# Nanobody variants against a Tn5 transposase dimerisation domain protein

The target is a bacterial protein containing a Tn5 transposase dimerisation domain, and the sequence used may be just one domain of it.

Target sequence: MYLIIAWRIQSLTVLGRTTPELPCDAVLDPAEWQAVYVAIHRRPPPVIPPPLPTMLGWIARLGGHLGRKSDGPPGPQALWIGLQRARDLAWGMHLASDLHAHSTS

Starting nanobody (VHH): QVQLQESGGGLVQPGGSLRLSCAASGFTFSKYSMSWVRQAPGEGREWVSYISNITGKAYYADSVKGRFTIARDNVKNTLYLLMDSLKSDDTAVYYCARTTYEKIPDDYEDMNDVWGQGTQVTVSS

Predicted starting complex, target first:
């Protein structure tokens, strides 16, 4: 379990560093990155997915990385927690959407 | 000298089609994402479409989705916008733009660093 999660975090971090303009939807499910965007900005997600490094920063904020100057770049733990929260948020938003569709039909 | 030059605009009837071209020179075209942006008379600029140089994936504003197609030819250094089912609301000057993708997309004008001169599209009966 930890090796697969650590490998994904390292891969995302390296990819964000080597290909900084990569749209985040190349490696993240739309439900996940859109949920992160809504949670961070409280606005509808954009049509063009943000660049991967930008999205990783927001995922790290969900994981407890405050982004203060003294904090430095986000570590693997903040990205781990943030990715798990993103998946939980995406699932919760999916459930809320299903309940709305059920109640309006 | 970095340049973008649009062509292919004109007068067309509602329901008609046009193909816009944008010739790029003075930079490595394949290394940049590209956008189409339009400006109707008396209006601000409206982002229309974007194509990633990395994934080749295309994105469209809701107002044109299903009717417009963006494409690029990295051999000919040319960007295209194929416009079908044109409506009077599509009347605008269409600009080709080189995209830097450094900002959050909610501010689409700020993501472009090089602009063409524009080509006029008029949809009128």
């Amino acid at each position: 379990m930890y090796l697969i999660i650590a490998w994904r975090i390292q891969s995302l971090t390296v990819l964000g560093r080597t290909t900084p303009e990569l749209p985040c939807d190349a490696v993240l499910d739309p439900a996940e990155w859109q949920a992160v965007y809504v949670a961070i900005h409280r606005r509808p997600p954009p049509v063009i997915p943000p660049p991967l490094p930008t999205m990783l920063g927001w995922i790290a904020r969900l994981g407890g990385h405050l982004g203060r100057k003294s904090d430095g770049p986000p570590g693997p733990q903040a990205l781990w927690i943030g990715l798990q929260r993103a998946r939980d948020l995406a699932w919760g938003m999916h459930l809320a959407s299903d309940l709305h569709a059920h109640s309006t039909s | 000298q970095v340049q973008l030059q649009e062509s292919g605009g004109g007068l067309v009837q509602p329901g008609g089609s046009l193909r816009l071209s944008c010739a790029a020179s003075g930079f490595t075209f394949s290394k940049y994402s590209m956008s189409w942006v339009r400006q109707a008379p008396g209006e601000g600029r409206e982002w229309v479409s974007y194509i990633s140089n990395i994934t080749g994936k295309a994105y469209y504003a809701d107002s044109v989705k299903g009717r417009f197609t963006i494409a690029r030819d990295n051999v000919k250094n040319t960007l295209y916008l194929l416009m079908d089912s044109l409506k009077s609301d599509d009347t605008a000057v269409y600009y080709c733009a080189r995209t830097t993708y450094e900002k959050i997309p909610d501010d689409y004008e700020d993501m472009n660093d090089v602009w063409g001169q524009g080509t006029q599209v008029t949809v009128s009966s």

The site is mostly loop. One target stretch presents acidic Glu21 and Asp25 around Leu22 and Pro23, while another, from Pro46 to Pro51, is nonpolar and rich in proline. Numbering is sequential along each chain and follows no antibody scheme. All structures and binding changes are computed by structure prediction, not measured.

## 1. Phenylalanine in place of Tyr59

This candidate is predicted to bind far less tightly than the start, which remains the working design. In CDR2, Tyr59 hydrogen-bonds to target Asp25 and rests against Pro49. Phenylalanine lacks the hydroxyl, which may explain the drop, but its pose is too uncertain to confirm this.

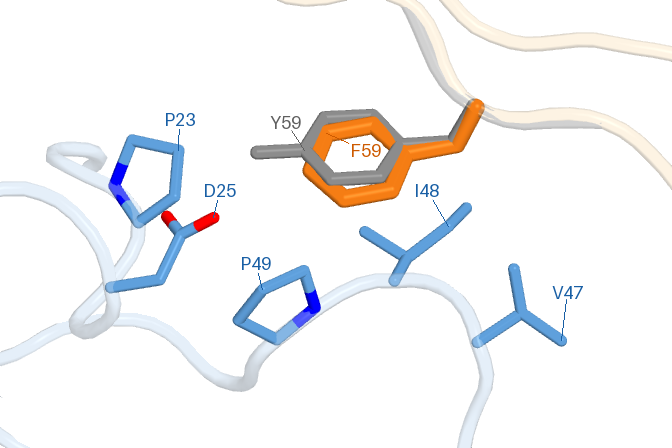
Phenylalanine (orange) in place of Tyr59 (gray), overlaid on the earlier pose, with target Asp25 and Pro49 among the residues in blue. Each close-up shows one of several predicted models, with close polar atoms joined by dashes; the description keeps to bonds found in a majority of the models.

## 2. Serine in place of Ile104

With this CDR3 substitution, interaction is predicted to be disfavoured. Ile104 only grazes target Trp58, and the serine variant cannot be placed reliably, so the contacts leave the loss unexplained.

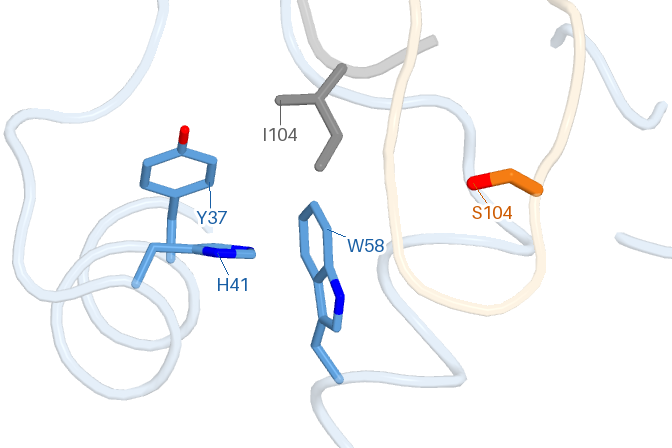
Serine in place of Ile104, overlaid on the earlier pose near target Tyr37, His41 and Trp58.

## 3. Arginine in place of Thr100

After this CDR3 substitution, the binder is expected to hold the target more tightly. Thr100 brushes target Glu21, whereas arginine makes no lasting contact. Binder Glu102 now lies against Glu21, adding packing but bringing like charges together, so the cause of the gain is unclear. Arg100 enters the working design.

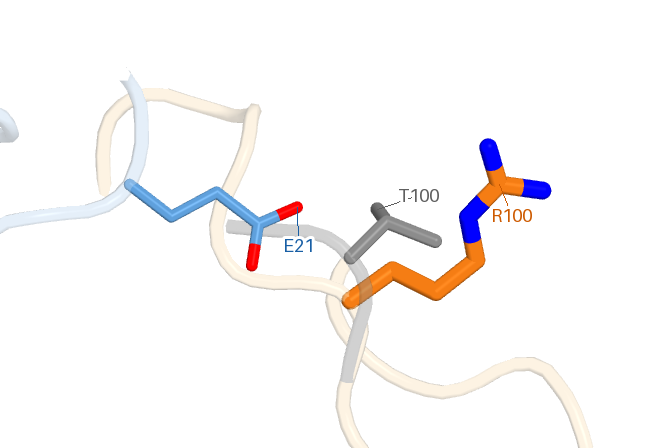
Arginine in place of Thr100, with target Glu21.

## 4. Leucine in place of Tyr108

The leucine variant is predicted to bind less tightly than the working design. In CDR3, Tyr108 lies against target Ile48, while leucine meets Pro46 instead. A broad ring may cover this nonpolar loop better than a smaller, branched chain.

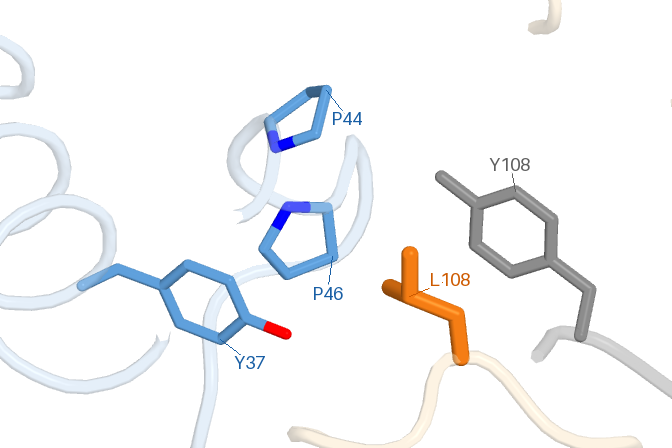
Leucine in place of Tyr108, with the old binder overlaid on the new pose near target Tyr37, Pro44 and Pro46.

## 5. Leucine in place of Asp110

Here interaction is predicted to be strongly favoured. Asp110, in CDR3, has no stable target contact, whereas leucine packs against target Ile48. Exchanging a charge for hydrocarbon plausibly suits that nonpolar side chain.

Other shifts may contribute. Binder Tyr108 gains target Pro50, Pro51 and Trp58, and binder Glu102 no longer holds its charge near target Glu21. Meanwhile, binder Tyr101 gives up target Pro23 and a hydrogen bond to the Pro50 backbone. Leu110 joins Arg100 in the working design.

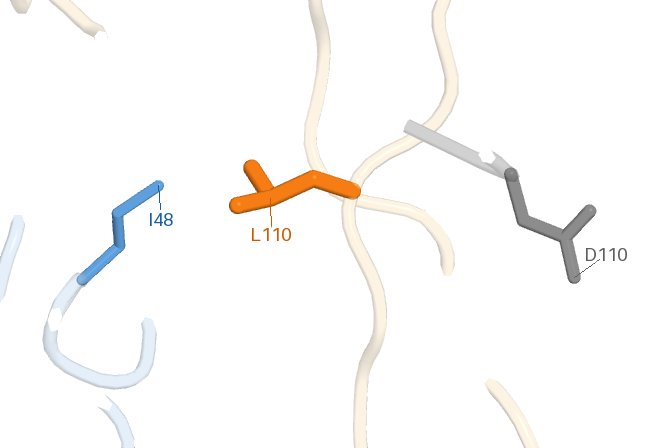
Leucine in place of Asp110, with the old binder overlaid on the new pose near target Ile48.

## 6. Valine in place of Met111

With valine, the binder is expected to hold on about as tightly as the working design. Met111 touches target Ile48 in the starting complex, but by now neither it nor valine makes a consistent contact, which may explain the tolerance. Methionine stays in CDR3.

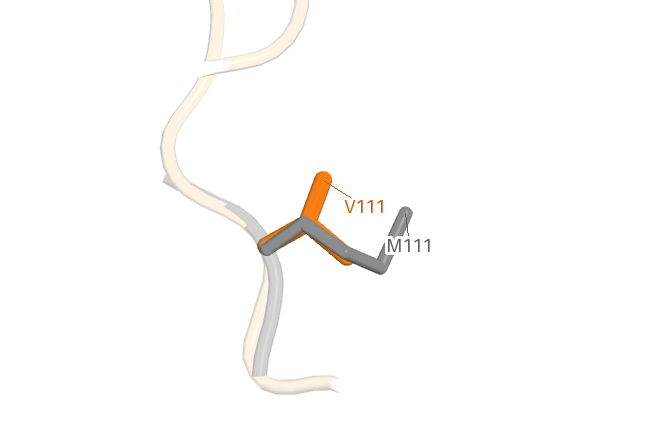
Valine in place of Met111, with no target residue near enough to draw.

## 7. Tyrosine in place of Asp107

This candidate is predicted to bind about as tightly as the working design. Asp107, in CDR3, skims target His41, Arg43 and Trp58. Tyrosine hydrogen-bonds to target Tyr37 and packs against it, His41 and Trp58. The added contacts bring no evident benefit, and aspartate stays.

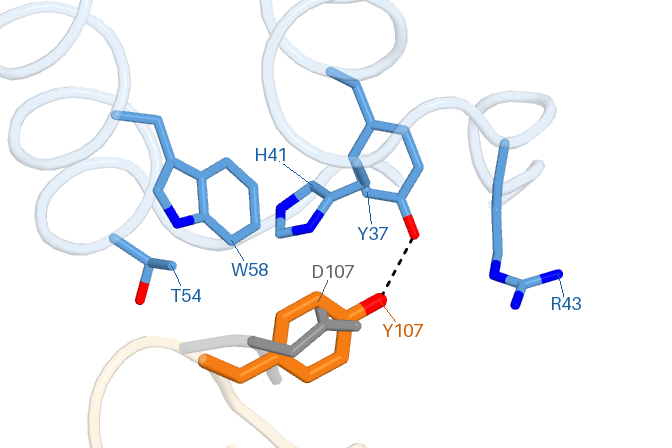
Tyrosine in place of Asp107, with target Tyr37, His41, Arg43 and Trp58.

## 8. Phenylalanine in place of Tyr101

Under this CDR3 substitution, the modelled interaction is essentially unaffected. Tyr101 packs against target Glu21 and Pro51, with hydrogen bonds from its own backbone to Glu21 and from the residue to the backbone of target Pro49. Phenylalanine loses both bonds but keeps the packing and adds target Ile48, while binder Tyr59 leaves target Val47. The bonds appear dispensable, though tyrosine is retained.

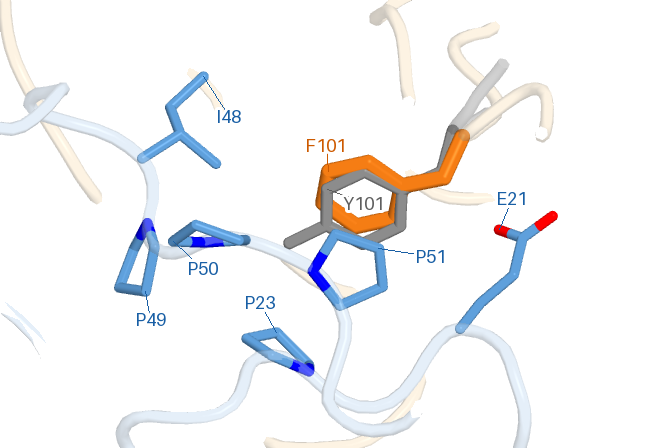
Phenylalanine in place of Tyr101, with target Glu21, Ile48, Pro49 and Pro51.

## 9. Asparagine in place of Lys57

After this CDR2 substitution, the predicted hold is about the same. Lys57 forms a salt bridge with target Asp25, which the shorter, neutral asparagine scarcely reaches. Lysine stays, but the bridge seems to contribute little.

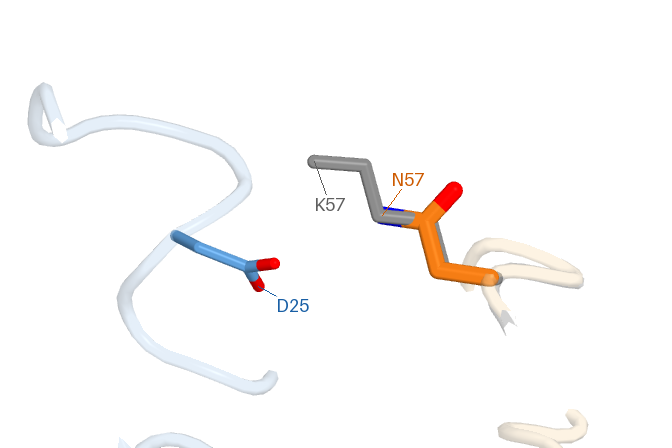
Asparagine in place of Lys57, with target Asp25.

## 10. Asparagine in place of Ser52

This variant is expected to bind much like the working design. In CDR2, Ser52 just reaches target Pro23. Asparagine settles against that proline, as does binder Thr55, but the closer fit apparently adds little and is not carried forward.

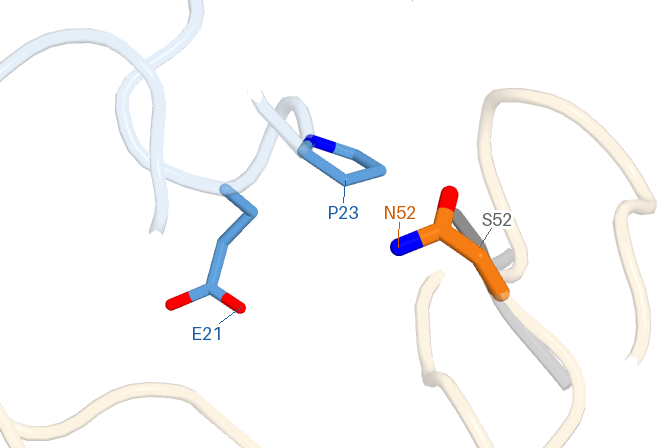
Asparagine in place of Ser52, with target Glu21 and Pro23.

## 11. Alanine in place of Tyr50

With alanine here, interaction is predicted to be largely unaffected. Both residues contact target Ile48, suggesting that this CDR2 position needs no ring. Binder Lys57 gains a hydrogen bond to the target's Asp25 backbone, and binder Tyr59 loses target Val47. The working design keeps Tyr50.

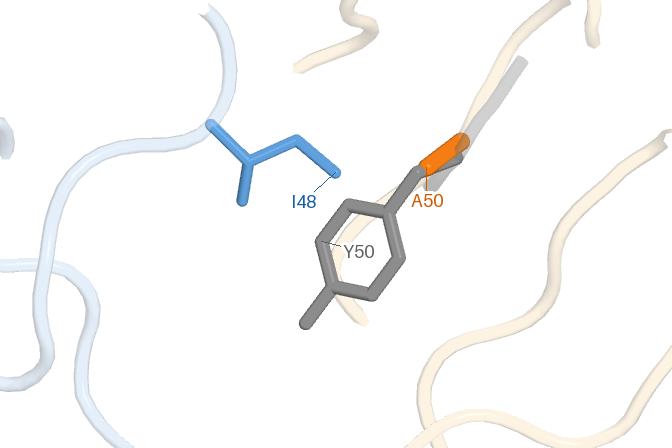
Alanine in place of Tyr50, with target Ile48.

## 12. Tryptophan in place of Tyr59

The binder is expected to hold on about as tightly after this substitution. Tyr59 now spans target Val47, Ile48 and Pro49 and hydrogen-bonds to Asp25. Tryptophan loses that bond but keeps the packing and extends it to target Pro23 and Asp25.

The hydroxyl therefore seems replaceable. A larger ring may compensate where phenylalanine cannot, although phenylalanine is tested only in the starting design. Tyrosine stays.

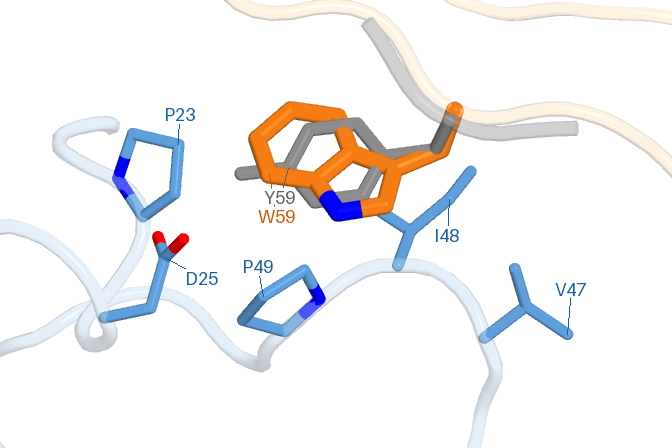
Tryptophan in place of Tyr59, with target Pro23, Asp25, Val47, Ile48 and Pro49.

## 13. Aspartate in place of Ser52

The aspartate variant is predicted to bind about as tightly as the working design. Like asparagine, it firms up serine's glancing contact with target Pro23 and brings binder Thr55 against it. Binder Lys57 also hydrogen-bonds to the target's Asp25 backbone. A negative charge seems tolerated, but serine is kept.

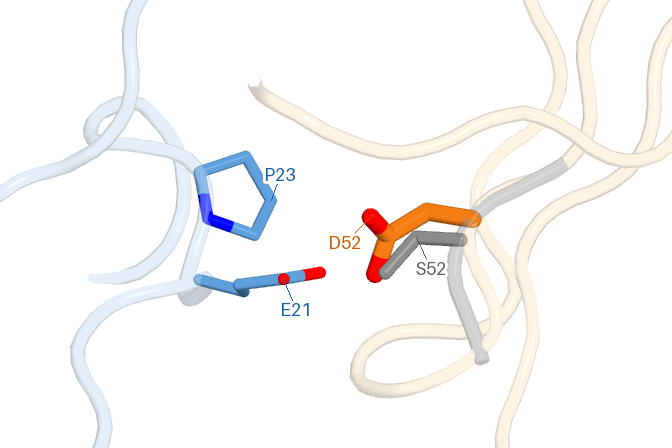
Aspartate in place of Ser52, with target Glu21 and Pro23.

## 14. Valine in place of Leu110

Under this substitution, the computed interaction is about unchanged. Valine, like leucine, rests on target Ile48, although binder Tyr59 loses its own contact there. Nonpolar character may matter more than length at this position. Leucine remains.

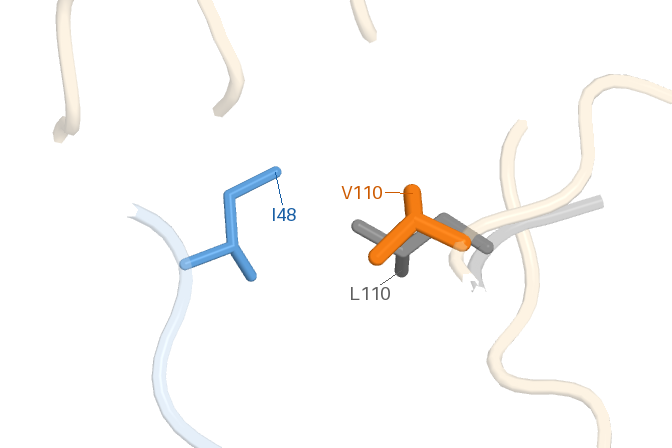
Valine in place of Leu110, with target Ile48.

## 15. Threonine in place of Tyr101

With threonine, the binder is predicted to hold on far more loosely than the working design. It still meets target Glu21 but loses Pro51 and tyrosine's hydrogen bonds. Binder Thr55 gains target Pro23, and binder Tyr59 loses target Val47. Since phenylalanine sheds the same bonds without penalty, the missing ring is the likelier cause.

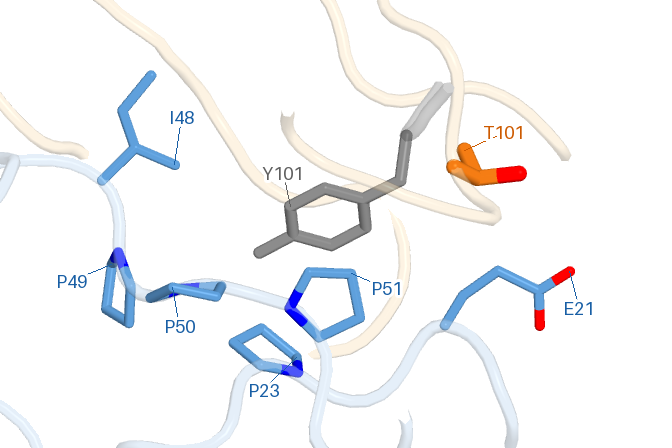
Threonine in place of Tyr101, with target Glu21, Pro49 and Pro51.

## 16. Methionine in place of Tyr108

This candidate is expected to bind less tightly than the working design. Tyr108 covers target Pro50, Pro51 and Trp58, whereas methionine reaches Pro51 and Thr54. Binder Asp106 and Asp107 gain hydrogen bonds to target His41 and Tyr37 respectively, while binder Tyr59 loses target Val47. As with leucine, the result suggests that tyrosine's flat ring better suits this proline-rich surface.

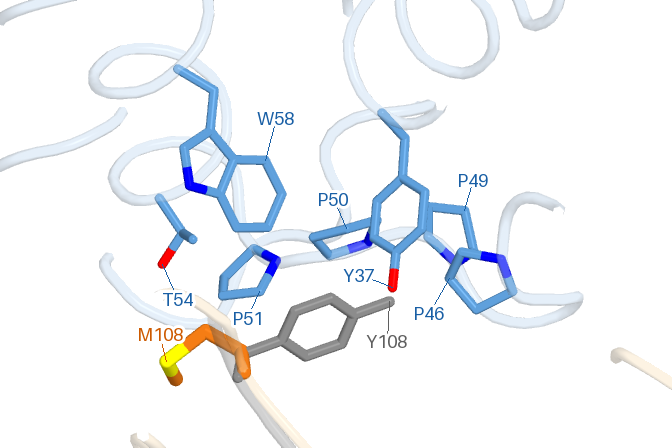
Methionine in place of Tyr108, with target Pro50, Pro51, Thr54 and Trp58.

## 17. Phenylalanine in place of Asn112

Interaction is predicted to be essentially unaffected by this CDR3 substitution. Neither residue engages the target consistently, so the ring appears to have nothing to cover. Binder Tyr59 loses target Val47, and asparagine stays.

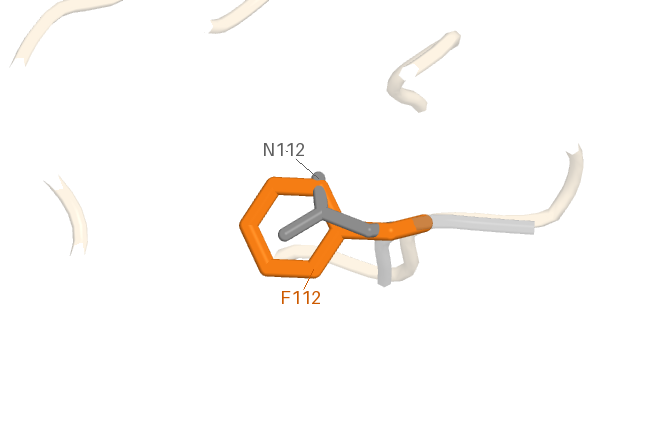
Phenylalanine in place of Asn112, with no target residue near enough to draw.

## The resulting design and the target's preferences

The best design carries arginine in place of Thr100 and leucine in place of Asp110. It is predicted to bind far more tightly than the start, with moderate confidence in the modelled interface.

Final sequence: QVQLQESGGGLVQPGGSLRLSCAASGFTFSKYSMSWVRQAPGEGREWVSYISNITGKAYYADSVKGRFTIARDNVKNTLYLLMDSLKSDDTAVYYCARTRYEKIPDDYELMNDVWGQGTQVTVSS

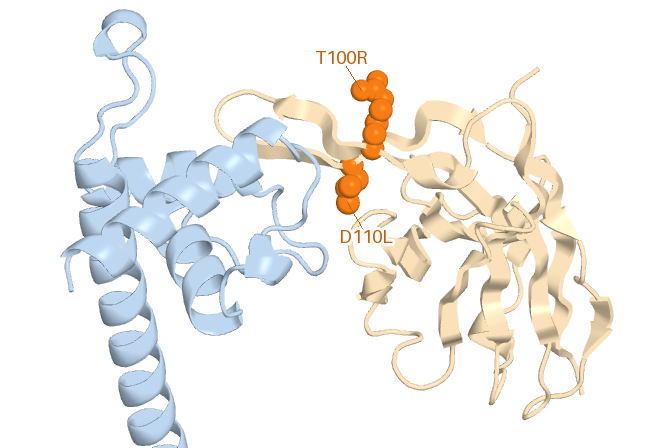
The whole final complex, with the target pale blue, the binder pale orange and its substituted Arg100 and Leu110 side chains as orange spheres.

The predictions favour covering the target's Val47 to Pro51 loop with aromatic and nonpolar side chains. On the binder, that means tyrosine or phenylalanine at 101, tyrosine at 108, leucine or valine at 110, and tyrosine or tryptophan at 59. Arg100 and Ile104 are also preferred, for unclear reasons. Framework Trp47 contacts target Val47 and Ile48, and CDR2 Ile54 contacts target Thr19, Glu21 and Leu22, but neither position is varied.

Extra contacts from binder positions 52 and 107 bring no predicted gain, and the Lys57 salt bridge and Tyr50 ring each appear dispensable. The predictions argue against losing the ring at 101 or 108, and against phenylalanine at 59, serine at 104 and aspartate at 110.